# Shaping a minibinder for a BlaI/MecI/CopY regulator

The target is a BlaI/MecI/CopY family transcriptional regulator from Bacillota. Its binding site spans strands, loops and helices, with both charged and hydrophobic patches. All structures and binding outcomes here are computed predictions rather than measurements.

Target sequence: MEQYKLGEMEQKFADLIWLHAPIPSGELVKLCAKELSWKKSTTYTMLKRLCDRGIFENYKGRVTALMSREDFTAAQGEQFLSETFGGSLPRFFAAFTRRNKLSAKEINELQQLIDQHKEE

Starting binder, with 89 residues and three helices: SIAAIMRKLISLQLRLLRKKKKLKKEIKGMPKEEKREKKREFYQENAPETQEINKLMFKLENALGEAGPFFAPIFNYILSSLFEEEEEQ

Co-folded model of the target and the binder:
Amino acid sequence: MEQYKLGEMEQKFADLIWLHAPIPSGELVKLCAKELSWKKSTTYTMLKRLCDRGIFENYKGRVTALMSREDFTAAQGEQFLSETFGGSLPRFFAAFTRRNKLSAKEINELQQLIDQHKEE
Amino acid sequence: SIAAIMRKLISLQLRLLRKKKKLKKEIKGMPKEEKREKKREFYQENAPETQEINKLMFKLENALGEAGPFFAPIFNYILSSLFEEEEEQ
């Protein structure tokens, strides 16, 4: 449970790695200097933390994922749905419709795609 | 549009989930270091697909603003749950 929980800065760093991996560690350092204003030492310290947790690996100077971002966040998704919406998908979708993020038509289209895939 | 992004994500993620299921079966019972090597190879081989999924998910999250951080985890949970139900059939 807590293995899949990241602080705000850890999440930003992890997202950057998932977007660019596999990536040479030297290139990751340059990317973090540009995007996060991090020193080289900060990047390697944070990378070691995430590697120790089994999320990424620095193998022979190349940083790769050992799990997808999707797998990492799915456990959080169950908890978020339960805690925020009482486990209710309709309440989850209604919140997005209320804020005009997704129309009722778009929600219906997504539901139909999900239902169609279950049959397949 | 947001719906178009979600349709592409569903297709790509479900395809990758099928590959992950195959990987899990292949590495079952292997020593820890051998499992790590197989996972490394899998994600290197599938990097273009995973990078595309990540780009689309970040685009979706940005489009959803403050709701993005809640939506992505729940969306991924739904897809994972759907795949597991399909597996039991």

Each design edits the parent, the best binder so far. Edited residues are always the binder's, and the residues they contact are the target's.

## Around the target's central helix

Q: Lys20 salt-bridges target Asp71, and Pro73 rests against Thr73, Gln76 and Phe80. Would binding suffer on changing lysine 20 to glutamate and proline 73 to methionine?

A: No, predicted binding improves, and this becomes the parent. Glu20 keeps a hydrogen bond to Ser68 but faces Asp71's like charge, while Met73 touches Gln76, Gly77 and Phe80. Better packing may outweigh repulsion, though neither edit is isolated.

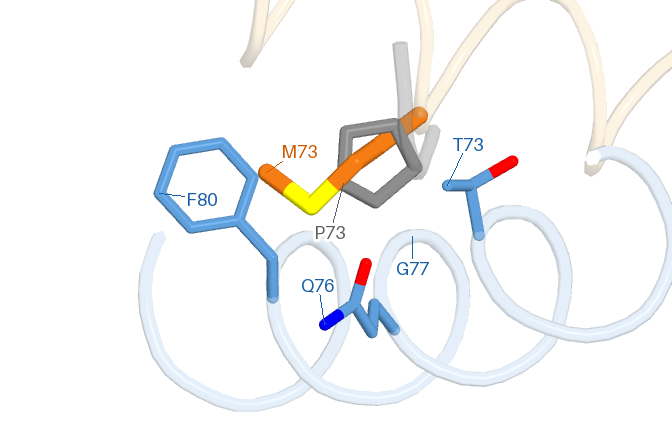
Proline 73 to methionine near target Thr73, Gln76, Gly77 and Phe80, with the old side chain gray, the new orange and the target blue. The close-ups each come from a single predicted structure, whose polar contacts are dashed; some don't hold up in repeat predictions, and the text doesn't count them.

Q: Leu17 grazes target Asp71, and Asn54 hydrogen-bonds to Trp18's backbone. Do leucine 17 to valine and asparagine 54 to aspartate weaken the interaction?

A: Yes, severely in the prediction, which finds no reliable binding arrangement. Aspartate's side chain cannot donate a hydrogen bond, which may contribute.

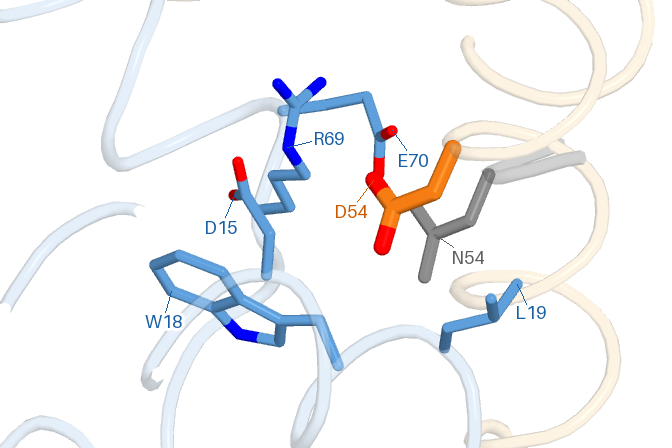
Asparagine 54 to aspartate, overlaid on the parent's pose, near target Trp18 and Arg69.

Q: Phe71 contacts target Phe92, Phe96 and Leu102, while Asn76 hydrogen-bonds to Thr73. What is expected from phenylalanine 71 to leucine with asparagine 76 to aspartate?

A: Binding is likely much impaired, and no dependable complex emerges. Reduced aromatic packing or new negative charge near target Glu70 could be responsible.

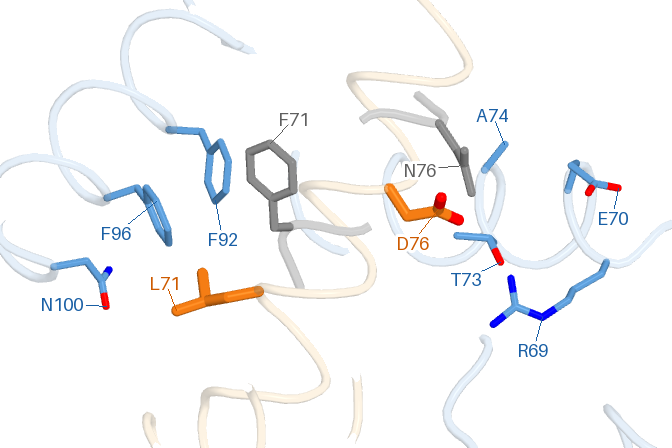
Phenylalanine 71 to leucine and asparagine 76 to aspartate, with target Thr73, Phe92 and Phe96.

Q: Gln13 leans on target Glu70, and Ala63 brushes Lys101. Do glutamine 13 to tyrosine and alanine 63 to valine cost anything?

A: No, predicted binding holds, and the parent stays. Tyr13 hydrogen-bonds to Asp71 and Glu70's backbone, while Val63 remains peripheral. Packing lost elsewhere may offset the gain.

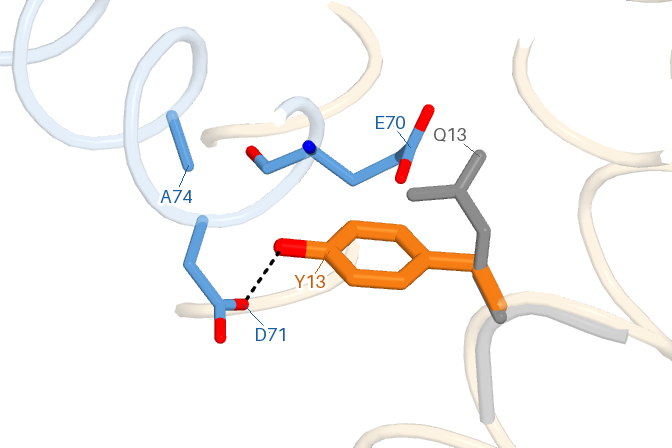
Glutamine 13 to tyrosine beside target Glu70 and Asp71.

Q: Ile53 touches target Glu70, and Ile74 nestles among Gly77, Phe80, Leu81 and Phe92. Should isoleucine 53 to lysine with isoleucine 74 to leucine worry us?

A: Yes, binding is predicted to worsen. Lys53 gains a salt bridge to Glu70, but Leu74 shifts toward Phe93 and Phe96, and binder Phe71 loses contacts. Isoleucine's branching may fit this patch better.

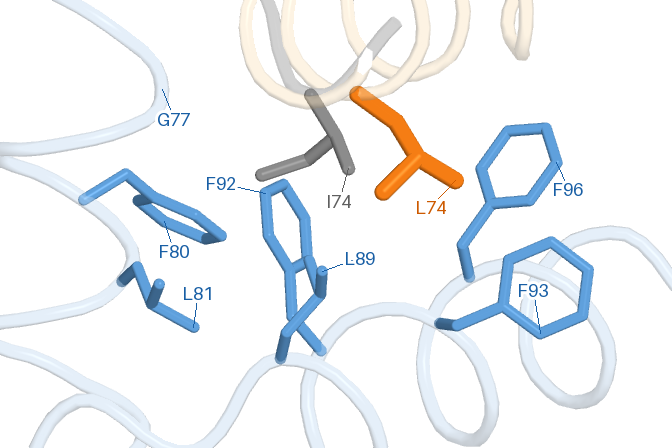
Isoleucine 74 to leucine among target Phe80, Phe92, Phe93 and Phe96.

## Near target Trp18, Ser68 and Arg69

Q: Ala47 skims target Ala21 and Pro22, and Asn54 bonds to Trp18's backbone. Do alanine 47 to valine and asparagine 54 to serine improve complementarity?

A: No, modelled binding worsens sharply, leaving no trustworthy pose. Serine may be too short for the backbone bond. Both Asn54 replacements fare badly, though each has a companion edit.

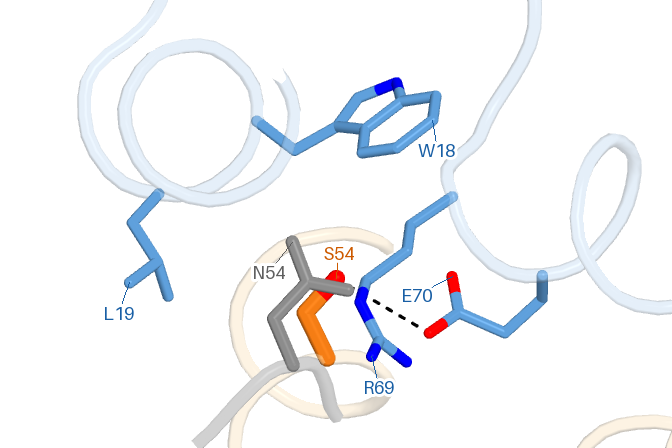
Asparagine 54 to serine near target Trp18 and Arg69.

Q: Leu16 has no consistent target contact. Would binding suffer on changing leucine 16 to phenylalanine?

A: No, predicted binding improves, and the edit is carried forward. Phe16 lies against Ser68, suggesting that the larger ring spans a gap leucine leaves open.

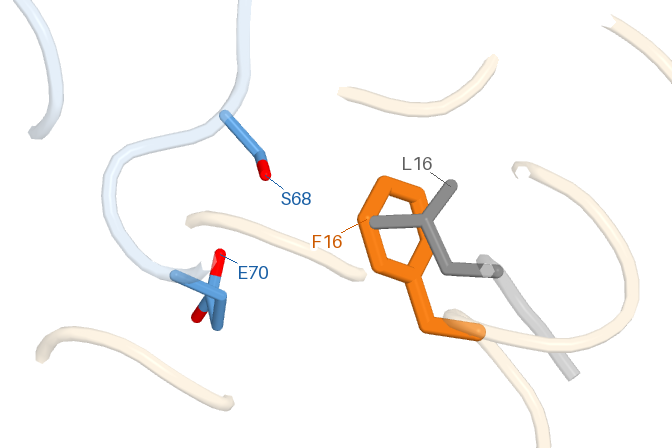
Leucine 16 to phenylalanine beside target Ser68 and Glu70.

Q: Glu61 forms a salt bridge with target Arg69. Does glutamate 61 to tryptophan weaken the interaction?

A: Yes, the computed interaction is far weaker, with no convincing placement. A bulky neutral ring cannot replace the charge pair and may also crowd the site.

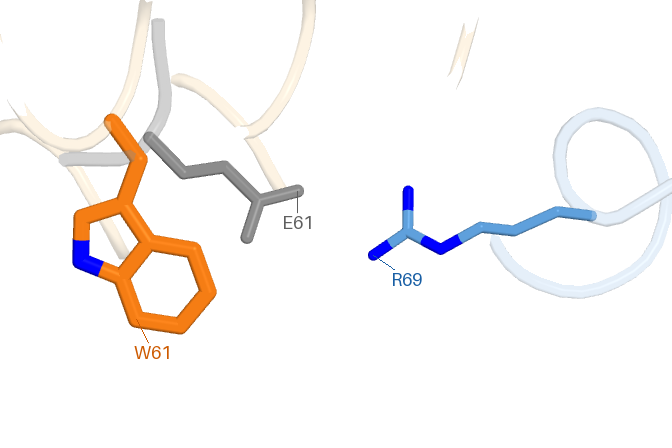
Glutamate 61 to tryptophan, overlaid on the parent's pose, beside target Arg69.

Q: Gln44 sits against target Pro22 and Thr64, and Met57 just reaches Arg69. What is expected from glutamine 44 to isoleucine with methionine 57 to glutamine?

A: Binding likely improves, and both edits join the parent. Ile44 covers the same residues with a nonpolar side chain, while Gln57 hydrogen-bonds to Arg69. Either match could explain the gain.

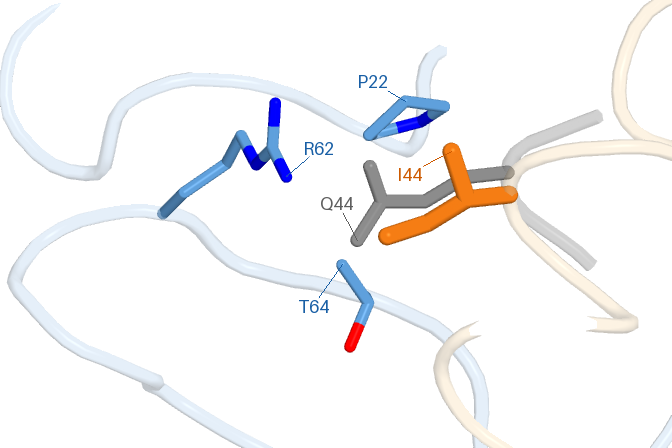
Glutamine 44 to isoleucine near target Pro22 and Thr64.

## The target's C-terminal helices

Q: Ala67 touches target Phe96, and Leu82 meets Ile114, His117 and Lys118. Do alanine 67 to glycine and leucine 82 to isoleucine cost anything?

A: No, modelled binding holds, and the parent stays. Gly67 only grazes Phe96 and Ile82 retains just Ile114, but new backbone hydrogen bonds to target Asn100 may compensate.

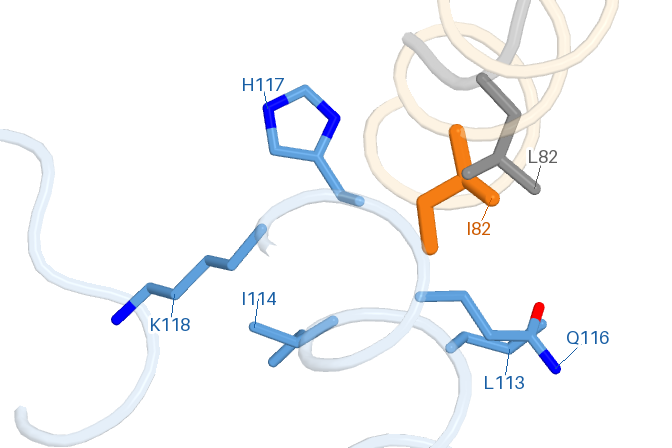
Leucine 82 to isoleucine near target Ile114, His117 and Lys118.

Q: Glu66 sits in a binder loop without lasting target contact. Is glutamate 66 to proline cause for concern?

A: No, predicted binding is about the same, so the edit is not kept. Pro66 also makes no lasting contact, and the loop apparently accommodates its rigidity.

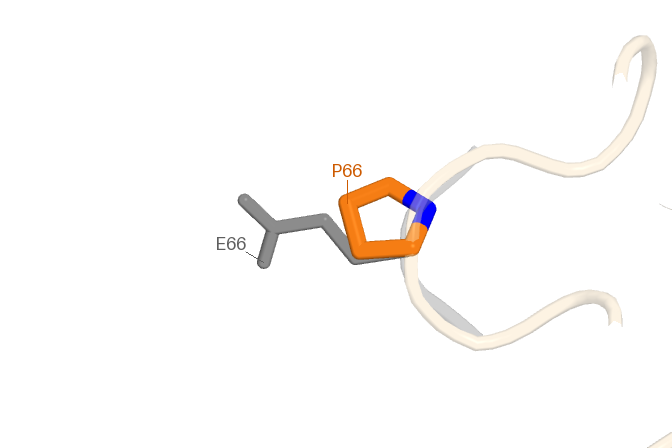
Glutamate 66 to proline, with no target residue close enough to draw.

## The strands and surrounding surface

Q: Gln13 touches target Glu70, while Arg40 salt-bridges Glu57 and lies against Tyr59 and Thr64. Do glutamine 13 to tryptophan and arginine 40 to glutamate improve complementarity?

A: No, predicted binding is far worse. Trp13 still touches Glu70, and Glu40 pairs with Arg62 but sits near negatively charged Glu57. The charge reversal is a plausible cause, though tryptophan may contribute.

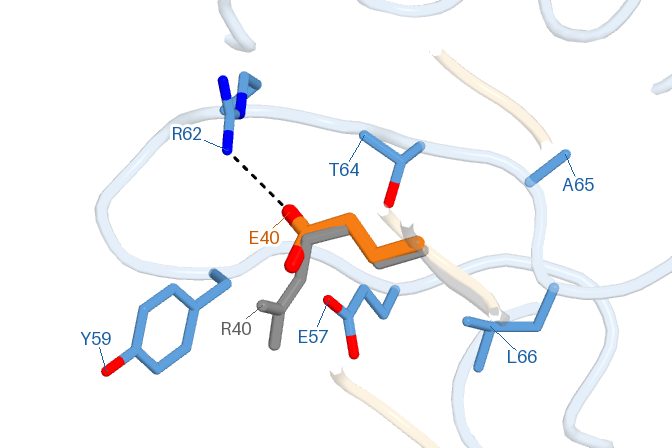
Arginine 40 to glutamate among target Glu57, Tyr59 and Arg62.

Q: Ile53 contacts target Glu70, and Leu82 rests on Ile114, His117 and Lys118. Would binding suffer with isoleucine 53 to valine and leucine 82 to isoleucine?

A: No, it is expected to hold steady, and the parent stays. Val53 still reaches Glu70, while Ile82 loses regular contact, suggesting that this packing contributes little.

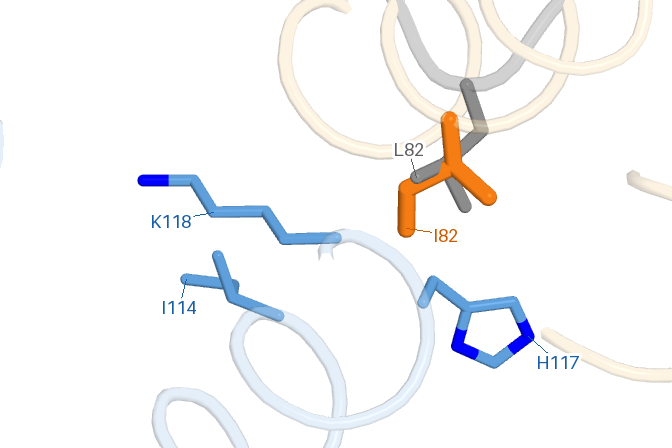
Leucine 82 to isoleucine beside target Ile114, His117 and Lys118.

Q: Arg40 pairs with target Glu57, and Ala47 brushes Ala21 and Pro22. Do arginine 40 to threonine and alanine 47 to glutamine weaken the interaction?

A: Yes, the modelled interaction weakens greatly. Thr40 hydrogen-bonds to Glu57 but cannot form a salt bridge. Gln47 bonds to Ala21's backbone, while binder Gln51 loses its own bond there. Either trade could be costly.

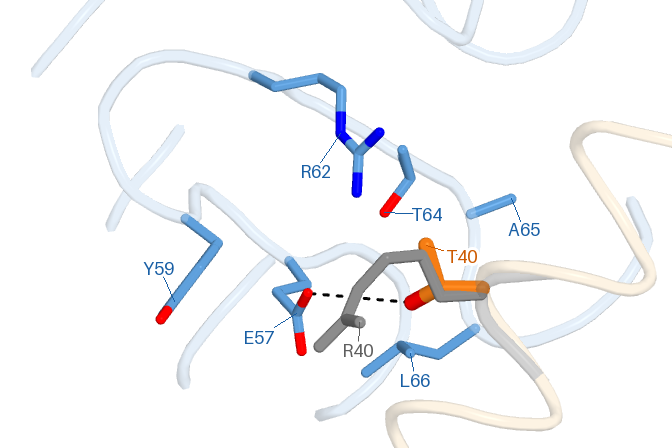
Arginine 40 to threonine near target Glu57, Tyr59 and Thr64.

Q: Gln51 hydrogen-bonds to the target backbone at Leu19 and Ala21. What is expected from glutamine 51 to leucine?

A: Binding is likely much impaired. Leu51 has no stable contact, and packing loosens elsewhere. Glutamine's amide probably helps hold the binder in position, through bonds leucine cannot make.

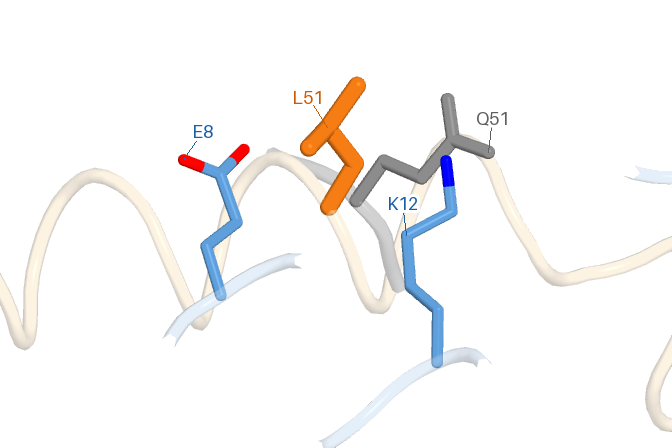
Glutamine 51 to leucine, with the parent overlaid on the new pose, near target Glu8 and Lys12.

## The hydrophobic patch and its rim

Q: Gln13 touches target Glu70, and Leu82 meets Ile114, His117 and Lys118. Do glutamine 13 to methionine and leucine 82 to isoleucine cost anything?

A: No, computed binding holds, and neither edit is kept. Met13 preserves the Glu70 contact, so a polar tip seems unnecessary there. Ile82 only skims His117.

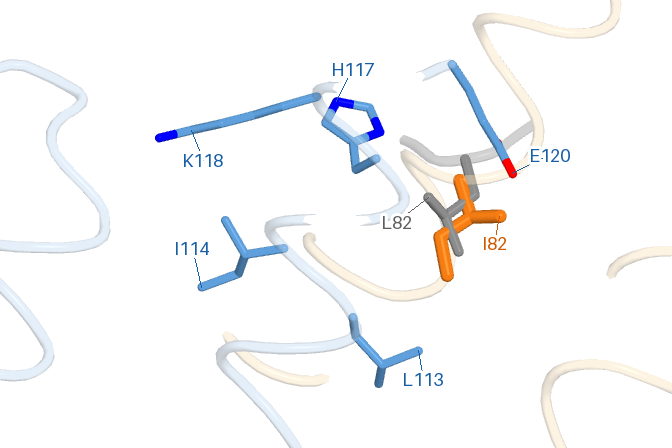
Leucine 82 to isoleucine near target Leu113, Ile114 and His117.

Q: Phe71 sits among target Phe92, Phe96 and Leu102, and Leu82 against Ile114, His117 and Lys118. Should phenylalanine 71 to leucine with leucine 82 to tyrosine worry us?

A: Yes, binding is predicted to fall steeply. Leu71 loses Leu102, and Tyr82 finds no steady partner. Both designs with Leu71 fare badly, which suggests the ring matters without isolating its effect.

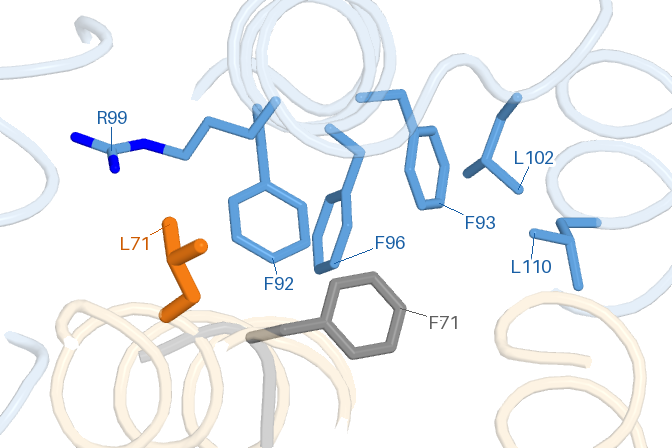
Phenylalanine 71 to leucine among target Phe92, Phe96 and Leu102.

Q: Leu82 contacts target Ile114, His117 and Lys118. Does leucine 82 to isoleucine alone improve complementarity?

A: No, predicted binding is essentially unchanged, and the parent stays. Ile82 touches only Ile114, so the His117 and Lys118 contacts appear dispensable.

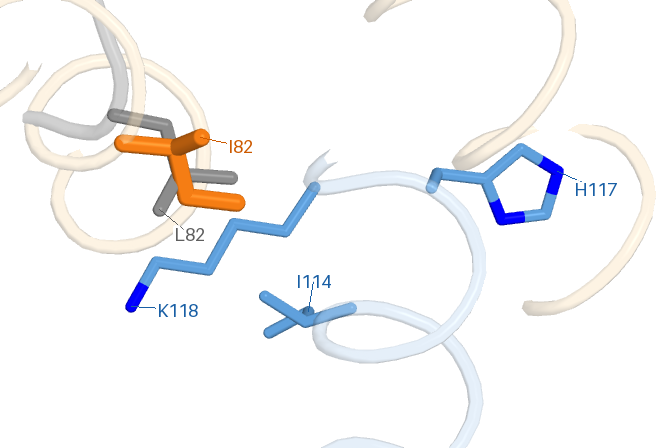
Leucine 82 to isoleucine with target Ile114, His117 and Lys118.

## What this target wants

The best design carries Phe16, Glu20, Ile44, Gln57 and Met73, and is predicted to bind far better than the start.

Final sequence: SIAAIMRKLISLQLRFLRKEKKLKKEIKGMPKEEKREKKREFYIENAPETQEINKLQFKLENALGEAGPFFAMIFNYILSSLFEEEEEQ

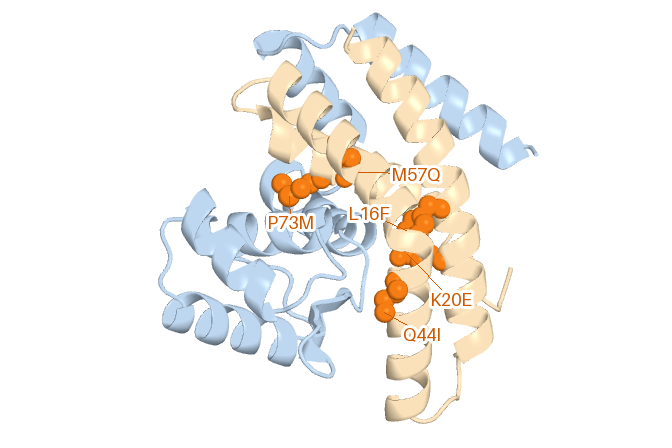
The final complex, with the target pale blue, the binder pale orange and changed side chains as orange spheres.

Along the binder's second helix, the predictions favor specific polar partners. Single edits make the clearest case for an amide at Gln51, facing the target backbone, and an acid at Glu61, facing target Arg69. Paired edits also support keeping the binder's positive Arg40 and amide-bearing Asn54, and adopting nonpolar Ile44 with hydrogen-bonding Gln57.

Elsewhere they favor well-fitted hydrophobic side chains: a ring at binder Phe16 against target Ser68 and, less certainly, aromatic Phe71 and branched Ile74 against the target's phenylalanines. Binder Met73 and Glu20 are supported only as a pair.

Binder positions 13, 66 and 82 tolerate some substitutions without predicted gain. The edits to avoid are those that break the salt bridges to target Glu57 or Arg69, remove side chains that bond to the target backbone, or reshape the packing around target Phe92 and Phe96.